# Reshaping a nanobody against small nuclear ribonucleoprotein G

A surface built largely of beta strands poses a mixed chemical problem: a binder must cover greasy side chains while satisfying nearby charges and exposed backbone groups. This site on small nuclear ribonucleoprotein G, a spliceosome component from amniotes, set valine, isoleucine and methionine beside arginine and aspartate.

Target sequence: MSKAHPPELKKFMDKKLSLKLNGGRHVQGILRGFDPFMNLVIDECVEMAPGGQQNNIGMVVIRGNSIIMLEALERV

Starting nanobody: QLQLVESGGGLVQAGGSMRLSCAASGTISDYLMGWHRQAPGKQRELVAKIFGEFIKYDDSVKGRFTISRDNTKNTVYLQMNSLKVEDTAVYYCAAGEYDSGVETYWGQGTQVTVSS

Predicted complex (target, then binder):
């Protein structure tokens, strides 16, 4: 079960987020949608690769149980 | 393994309408479904994506194209109105898995030709 705060997700709509995922993966992007299971539609998604490389992914759905930590990168 | 088969393409006059269908071999509700197109000599480009209630369109088709889905039929649709010659392309259905920015499954494509 990911650390889910459904009321907080609504206030993060259209805000840039940083997500820590399973397997040590880190992505950043703009929240465009979510469902009750914390599956997130992230646009302009960039994966922060080891060694400082940033890979543009575009639009992706992040599965809720892959999310370890979620943080807004701008004031909500 | 999800298999995708597009249908509904063909020849249409500019200003006309056409509806494409994408039949999937299994449940589509957990995929980021979408339509892409590739004109001769050009790179494949996004047309539209859908996941749950979320929908995104490329700016070039916004207001003219509508993506939709029927989960009970495992089918995704693209309604194309006000077609232009520039819309001529092979249209591909695609499905992206969770946590991936790369579409994993692609159909074989259906040709859409818009004549003036």
């Amino acid at each position: 079960m990911s650390k889910a705060h459904p009321p907080e997700l609504k206030k993060f709509m259209d805000k840039k987020l940083s997500l820590k995922l399973n397997g040590g993966r880190h992505v950043q992007g703009i929240l465009r949608g979510f469902d009750p299971f914390m599956n997130l539609v992230i646009d302009e998604c960039v994966e922060m690769a080891p060694g400082g490389q940033q890979n543009n992914i575009g639009m992706v759905v992040i599965r809720g149980n892959s999310i370890i930590m979620l943080e807004a990168l701008e004031r909500v | 393994q999800l298999q995708l088969v597009e249908s509904g393409g063909g020849l249409v006059q500019a200003g006309g309408s056409m509806r494409l269908s994408c039949a999937a071999s299994g449940t589509i509700s957990d995929y980021l479904m979408g339509w892409h197109r590739q004109a001769p000599g050009k790179q494949r480009e996004l047309v539209a994506k859908i996941f749950g209630e979320f929908i995104k369109y490329d700016d070039s088709v916004k207001g003219r194209f509508t993506i939709s889905r029927d989960n009970t039929k495992n089918t995704v649709y693209l309604q194309m109105n006000s077609l232009k010659v520039e819309d001529t392309a092979v249209y591909y259905c695609a499905a992206g898995e969770y946590d991936s920015g790369v579409e994993t499954y692609w159909g074989q494509g259906t040709q859409v030709t818009v004549s003036s």

All structures and effects on binding described here were a model's predictions, and none was measured. Residues are numbered sequentially along each chain, without an antibody numbering scheme. Each candidate was made from the best design so far, and only improvements were carried forward.

## Candidate 1

The binder's lysine 49 was changed to asparagine and glycine 101 to arginine. Both had grazed target Met59, and Gly101 also Ile57 and Val60. The variant was predicted to bind more weakly than the start.

Arg101 formed a salt bridge with target Glu47 but approached the like-charged Arg25. The pose shifted, and binder Asp99 lost its backbone hydrogen bond with target Val61. Either change could have been responsible.

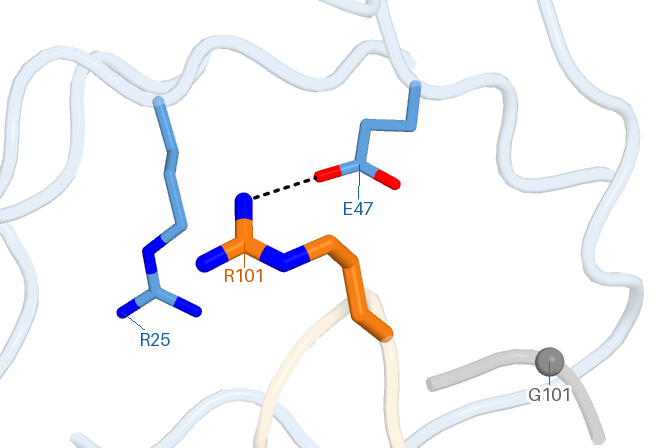
Glycine 101 to arginine near target Arg25 and Glu47, with the old binder overlaid on the new pose (old residue gray, new orange, target blue). Here and below, any dashes link polar atoms that lie close in one sampled model; the discussion ignores those that don't recur across predictions.

## Candidate 2

Lysine 49, which brushed target Met59, became isoleucine, and tyrosine 98, which lay against target Asn39, Val61 and Arg63, became leucine. This was likely a far poorer binder than the start. No reliable pose emerged, so contacts could not explain the loss.

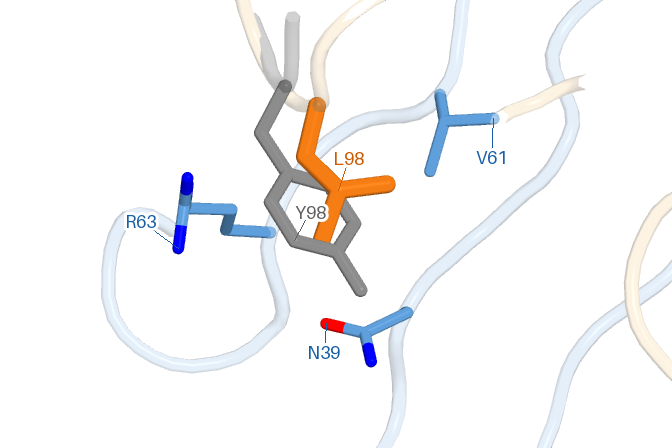
Tyrosine 98 to leucine, with target Asn39, Val61 and Arg63.

## Candidate 3

Tyrosine 98 to isoleucine, alone, replaced the ring touching target Asn39, Val61 and Arg63. The predicted verdict was a loss. Ile98 kept the latter two contacts and traded Asn39 for Ile62. Its branching next to the backbone may have suited this CDR3 position poorly.

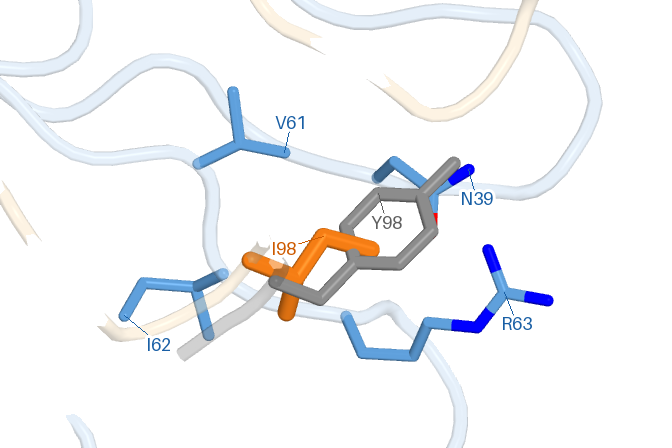
Tyrosine 98 to isoleucine, with target Asn39, Val61, Ile62 and Arg63.

## Candidate 4

Glycine 101, skimming target Ile57, Met59 and Val60, became isoleucine. The binder likely ranked below the start. Ile101 settled against target Ile57, but binder Asp99 lost its hydrogen bond to the backbone of target Arg63. Added bulk perhaps disturbed the loop.

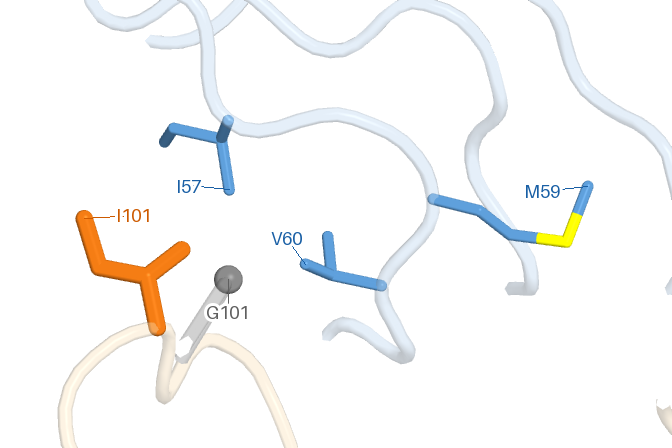
Glycine 101 to isoleucine, with target Ile57, Met59 and Val60.

## Candidate 5

Tyrosine 98 to serine came with serine 100 to valine. Tyr98 had covered target Asn39, Val61 and Arg63, while Ser100 hardly reached Val60. Binding was expected to weaken.

Ser98 touched target Ile62 and Arg63, and Val100 only grazed Arg25 and Ile57. Lost cover over target Val61 may have mattered, as may repulsion between binder Asp30 and target Asp35.

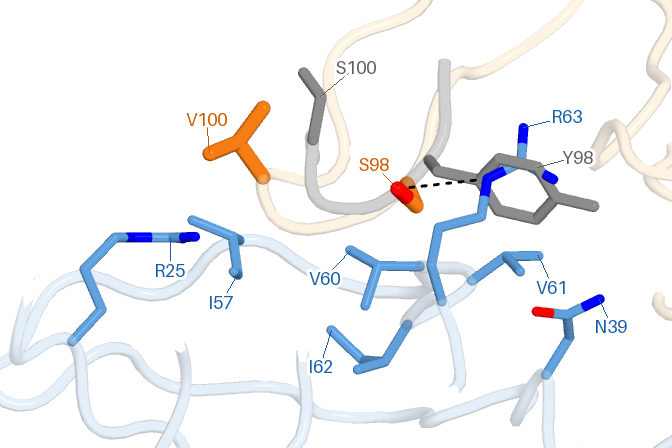
Tyrosine 98 to serine and serine 100 to valine, with target Arg25, Asn39, Ile57 and Val60 through Arg63.

## Candidate 6

Glutamate 103 to proline and threonine 104 to lysine altered CDR3 residues with no lasting target contact. This was likely a better binder, and it became the best design so far.

Neither new residue held the target. Elsewhere, binder Lys49 gained a hydrogen bond to the backbone of target Met59, and CDR2 packing rearranged. The benefit was presumably indirect, through loop shape or charge, and could not be assigned to either change.

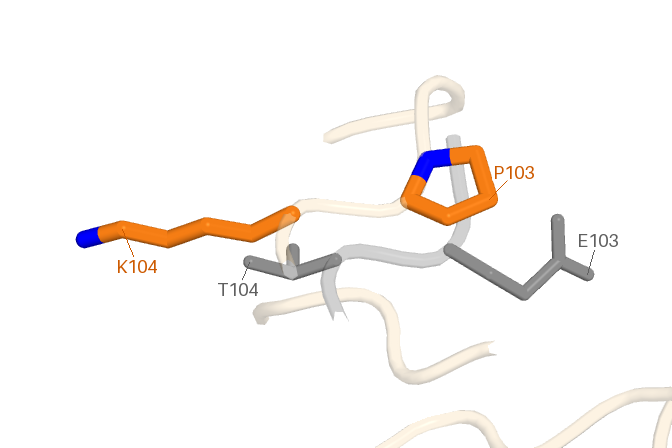
Glutamate 103 to proline and threonine 104 to lysine, with no target residue close enough to draw.

## Candidate 7

Tyrosine 98, still against target Asn39, Val61 and Arg63, was changed to leucine alone. The computed verdict was a gain, and the change was kept.

Leu98 held target Val61 and Arg63, while binder Phe51 gained packing against target Asn39, and binder Asp99 against Arg63. Leucine may have preserved hydrophobic cover while giving its neighbors room. This cast suspicion on the Lys49 change in candidate 2, although the backgrounds differed.

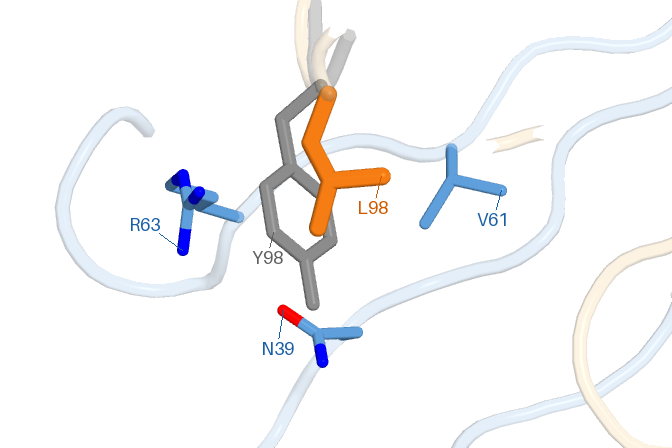
Tyrosine 98 to leucine, with target Asn39, Val61 and Arg63.

## Candidate 8

Phenylalanine 54 became tryptophan and aspartate 99 became leucine. Phe54 had rested on target Gly33 and Val41, while Asp99 hydrogen-bonded with target Arg25, Val61, Arg63 and Ser66, partly through its backbone.

The variant likely ranked far below the best design so far and could not be placed confidently. Leucine's side chain cannot hydrogen-bond, a plausible cause, though the larger tryptophan may have contributed.

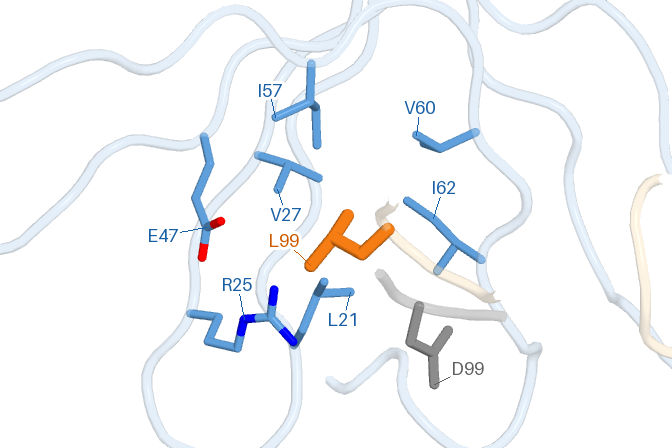
Aspartate 99 to leucine, with target Leu21, Arg25, Val27, Glu47, Ile57, Val60 and Ile62.

## Candidate 9

Lysine 49 to valine accompanied aspartate 99 to tryptophan. Lys49 had bonded to the target backbone at Ile57 and Met59, and Asp99 held the network just described. Predicted binding was far weaker, with no dependable pose. Removing two hydrogen-bonding side chains presumably cost more than hydrophobic ones could repay.

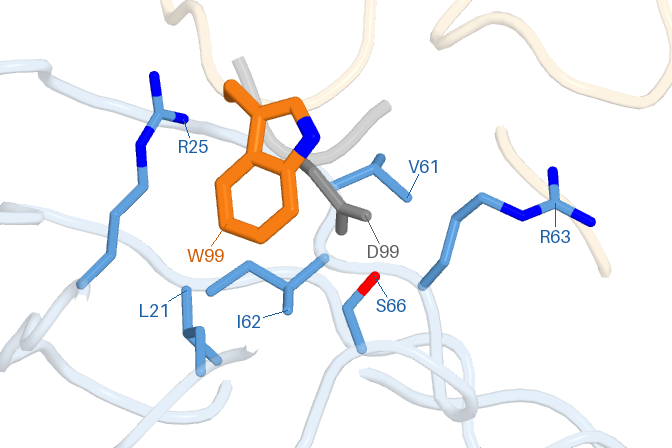
Aspartate 99 to tryptophan, with target Leu21, Arg25, Val61, Ile62, Arg63 and Ser66.

## Candidate 10

Phenylalanine 51 and glycine 101 both became leucine. The ring had pressed on target Asn39 and Val61, while the glycine brushed Ile57 and Val60. This was likely a much poorer binder, and its placement was uncertain. Losing the ring, crowding the loop, or both could have been responsible.

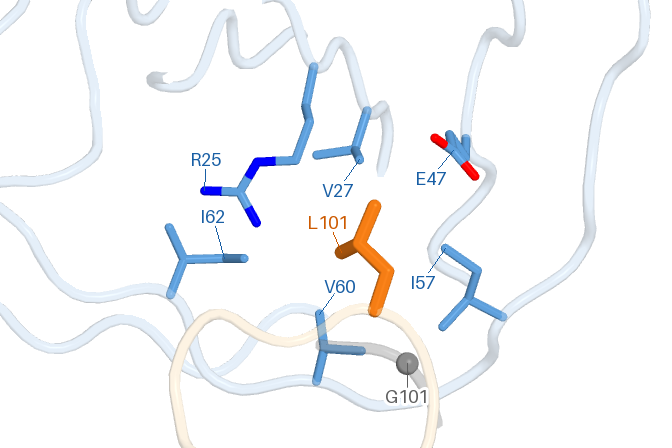
Glycine 101 to leucine, with target Arg25, Val27, Glu47, Ile57, Val60 and Ile62.

## Candidate 11

Phenylalanine 51 and lysine 56 both became tyrosine. Phe51 had touched target Asn39 and Val61, while Lys56 lay against Met59 and formed a salt bridge with Asp43. The modelled verdict was a loss.

Tyr51 hydrogen-bonded to target Asp35 and Asn39, but Tyr56 kept only Met59. The new bonds apparently failed to offset the missing salt bridge.

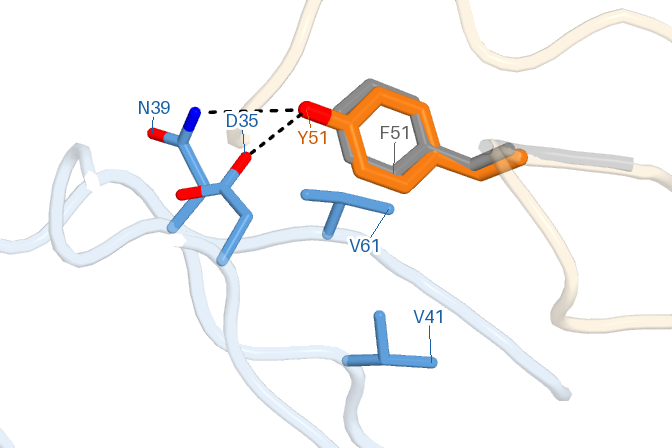
Phenylalanine 51 to tyrosine, with target Asp35, Asn39, Val41 and Val61.

## Candidate 12

Glycine 52 to serine and glycine 96 to threonine replaced residues without persistent target contact. The binder likely ranked above the best design so far, and both changes were carried forward. Contacts offered no explanation, as neither new residue engaged the target. Replacing flexible glycines may have steadied the loops.

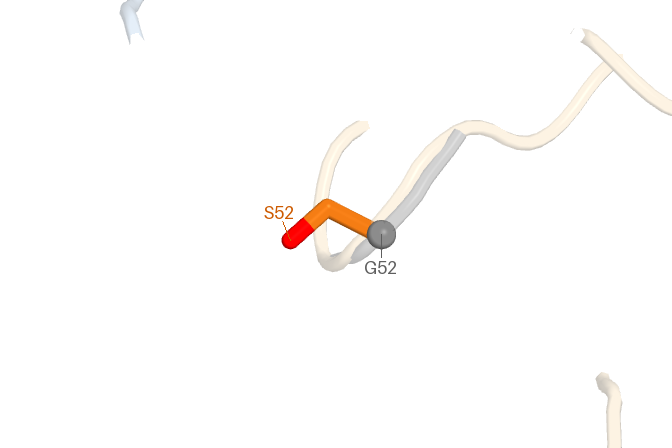
Glycine 52 to serine, with no target residue close enough to draw.

## Candidate 13

Isoleucine 55, in glancing contact with target Met59, became glutamate. Predicted binding was on par with the best design so far, and the change was not kept. Glu55 touched Met59 just as lightly, suggesting that this side chain contributed little.

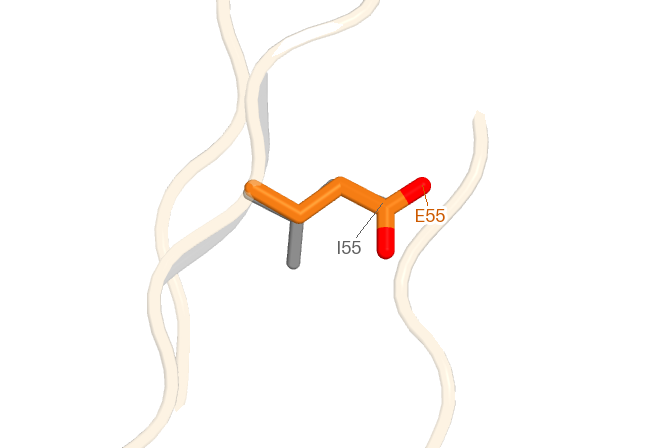
Isoleucine 55 to glutamate, with no target residue close enough to draw.

## Candidate 14

Leucine 32 became phenylalanine and phenylalanine 54 became lysine. Leu32 had covered target Met59, Val60 and Val61, and Phe54 had covered Arg32, Gly33 and Val41. The result was likely a far poorer binder.

Phe32 kept the same partners, while Lys54 touched target Val41 and bonded to the backbone of target Arg32. Binder Phe51, Lys56 and Leu98 each lost some packing, suggesting a wider disturbance from either change.

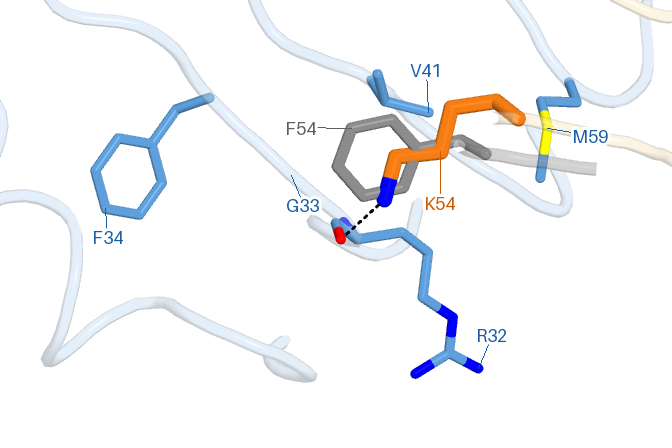
Phenylalanine 54 to lysine, with target Arg32, Gly33, Phe34, Val41 and Met59.

## Candidate 15

Lysine 49, bonded to the target backbone at Ile57 and Met59, became valine. Phenylalanine 51, against target Asn39 and Val61, became leucine. The predicted verdict was a large loss, without a trustworthy pose. Every replacement of either residue had accompanied a loss, hinting that both mattered, though neither was changed alone.

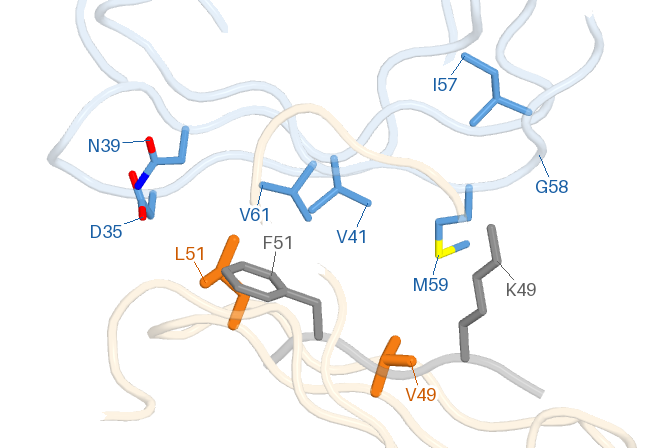
Phenylalanine 51 to leucine and lysine 49 to valine, with target Asp35, Asn39, Val41, Ile57, Gly58, Met59 and Val61.

## Candidate 16

Isoleucine 55, grazing target Met59, became threonine, and leucine 98, against target Val61 and Arg63, became valine. The binder likely ranked far below the best design so far.

Thr55 still grazed Met59, and Val98 added target Ile62, so contacts did not explain the drop. Valine branches next to the backbone, as isoleucine did in candidate 3, suggesting a shape problem, although Thr55 could not be excluded.

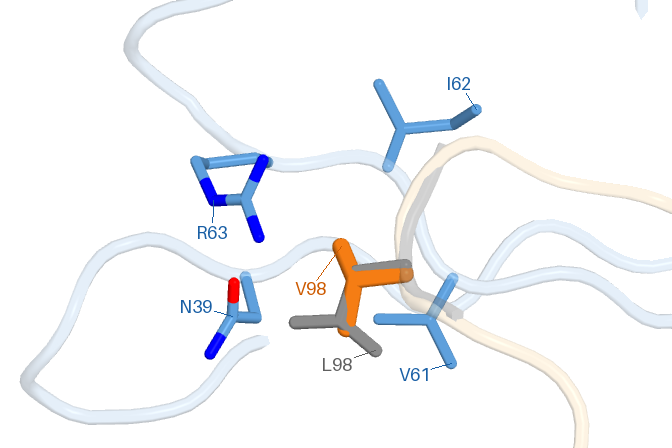
Leucine 98 to valine, with target Asn39, Val61, Ile62 and Arg63.

## What this target wants from a binder

Candidate 12 was the best overall, with a confidently modelled interface and far better predicted binding than the start. It carried Ser52, Thr96, Leu98, Pro103 and Lys104.

Final nanobody: QLQLVESGGGLVQAGGSMRLSCAASGTISDYLMGWHRQAPGKQRELVAKIFSEFIKYDDSVKGRFTISRDNTKNTVYLQMNSLKVEDTAVYYCAATELDSGVPKYWGQGTQVTVSS

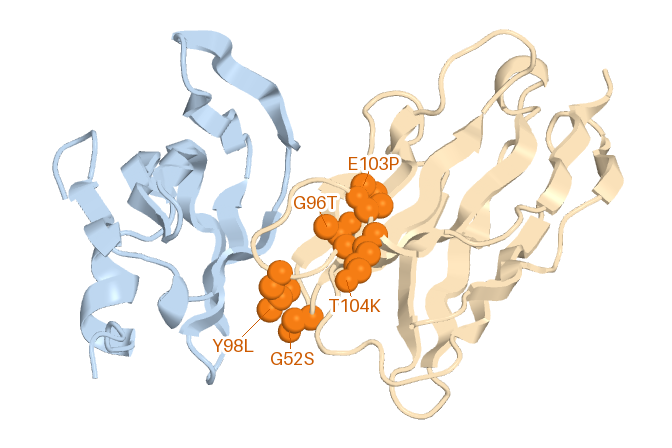
The final complex, with the target pale blue, the binder pale orange and side chains that differ from the start as orange spheres.

The predictions favored hydrophobic cover of the target's Met59 to Val61 stretch by binder Leu32, Phe51 and Leu98, with Phe54 over target Val41. Around this core, they favored specific polar partners: binder Lys49 for the target backbone at Ile57 and Met59, Lys56 for target Asp43, and Asp99 for target Arg63 and Ser66, with its backbone paired to Val61. They also rewarded two pairs of loop changes outside the contact surface.

They disfavored bulk at binder position 101, branching next to the backbone at 98, and candidates that replaced those polar partners or either interface phenylalanine. Much of that evidence came from paired changes, so the firmest predicted preferences were leucine at 98 and glycine over isoleucine at 101.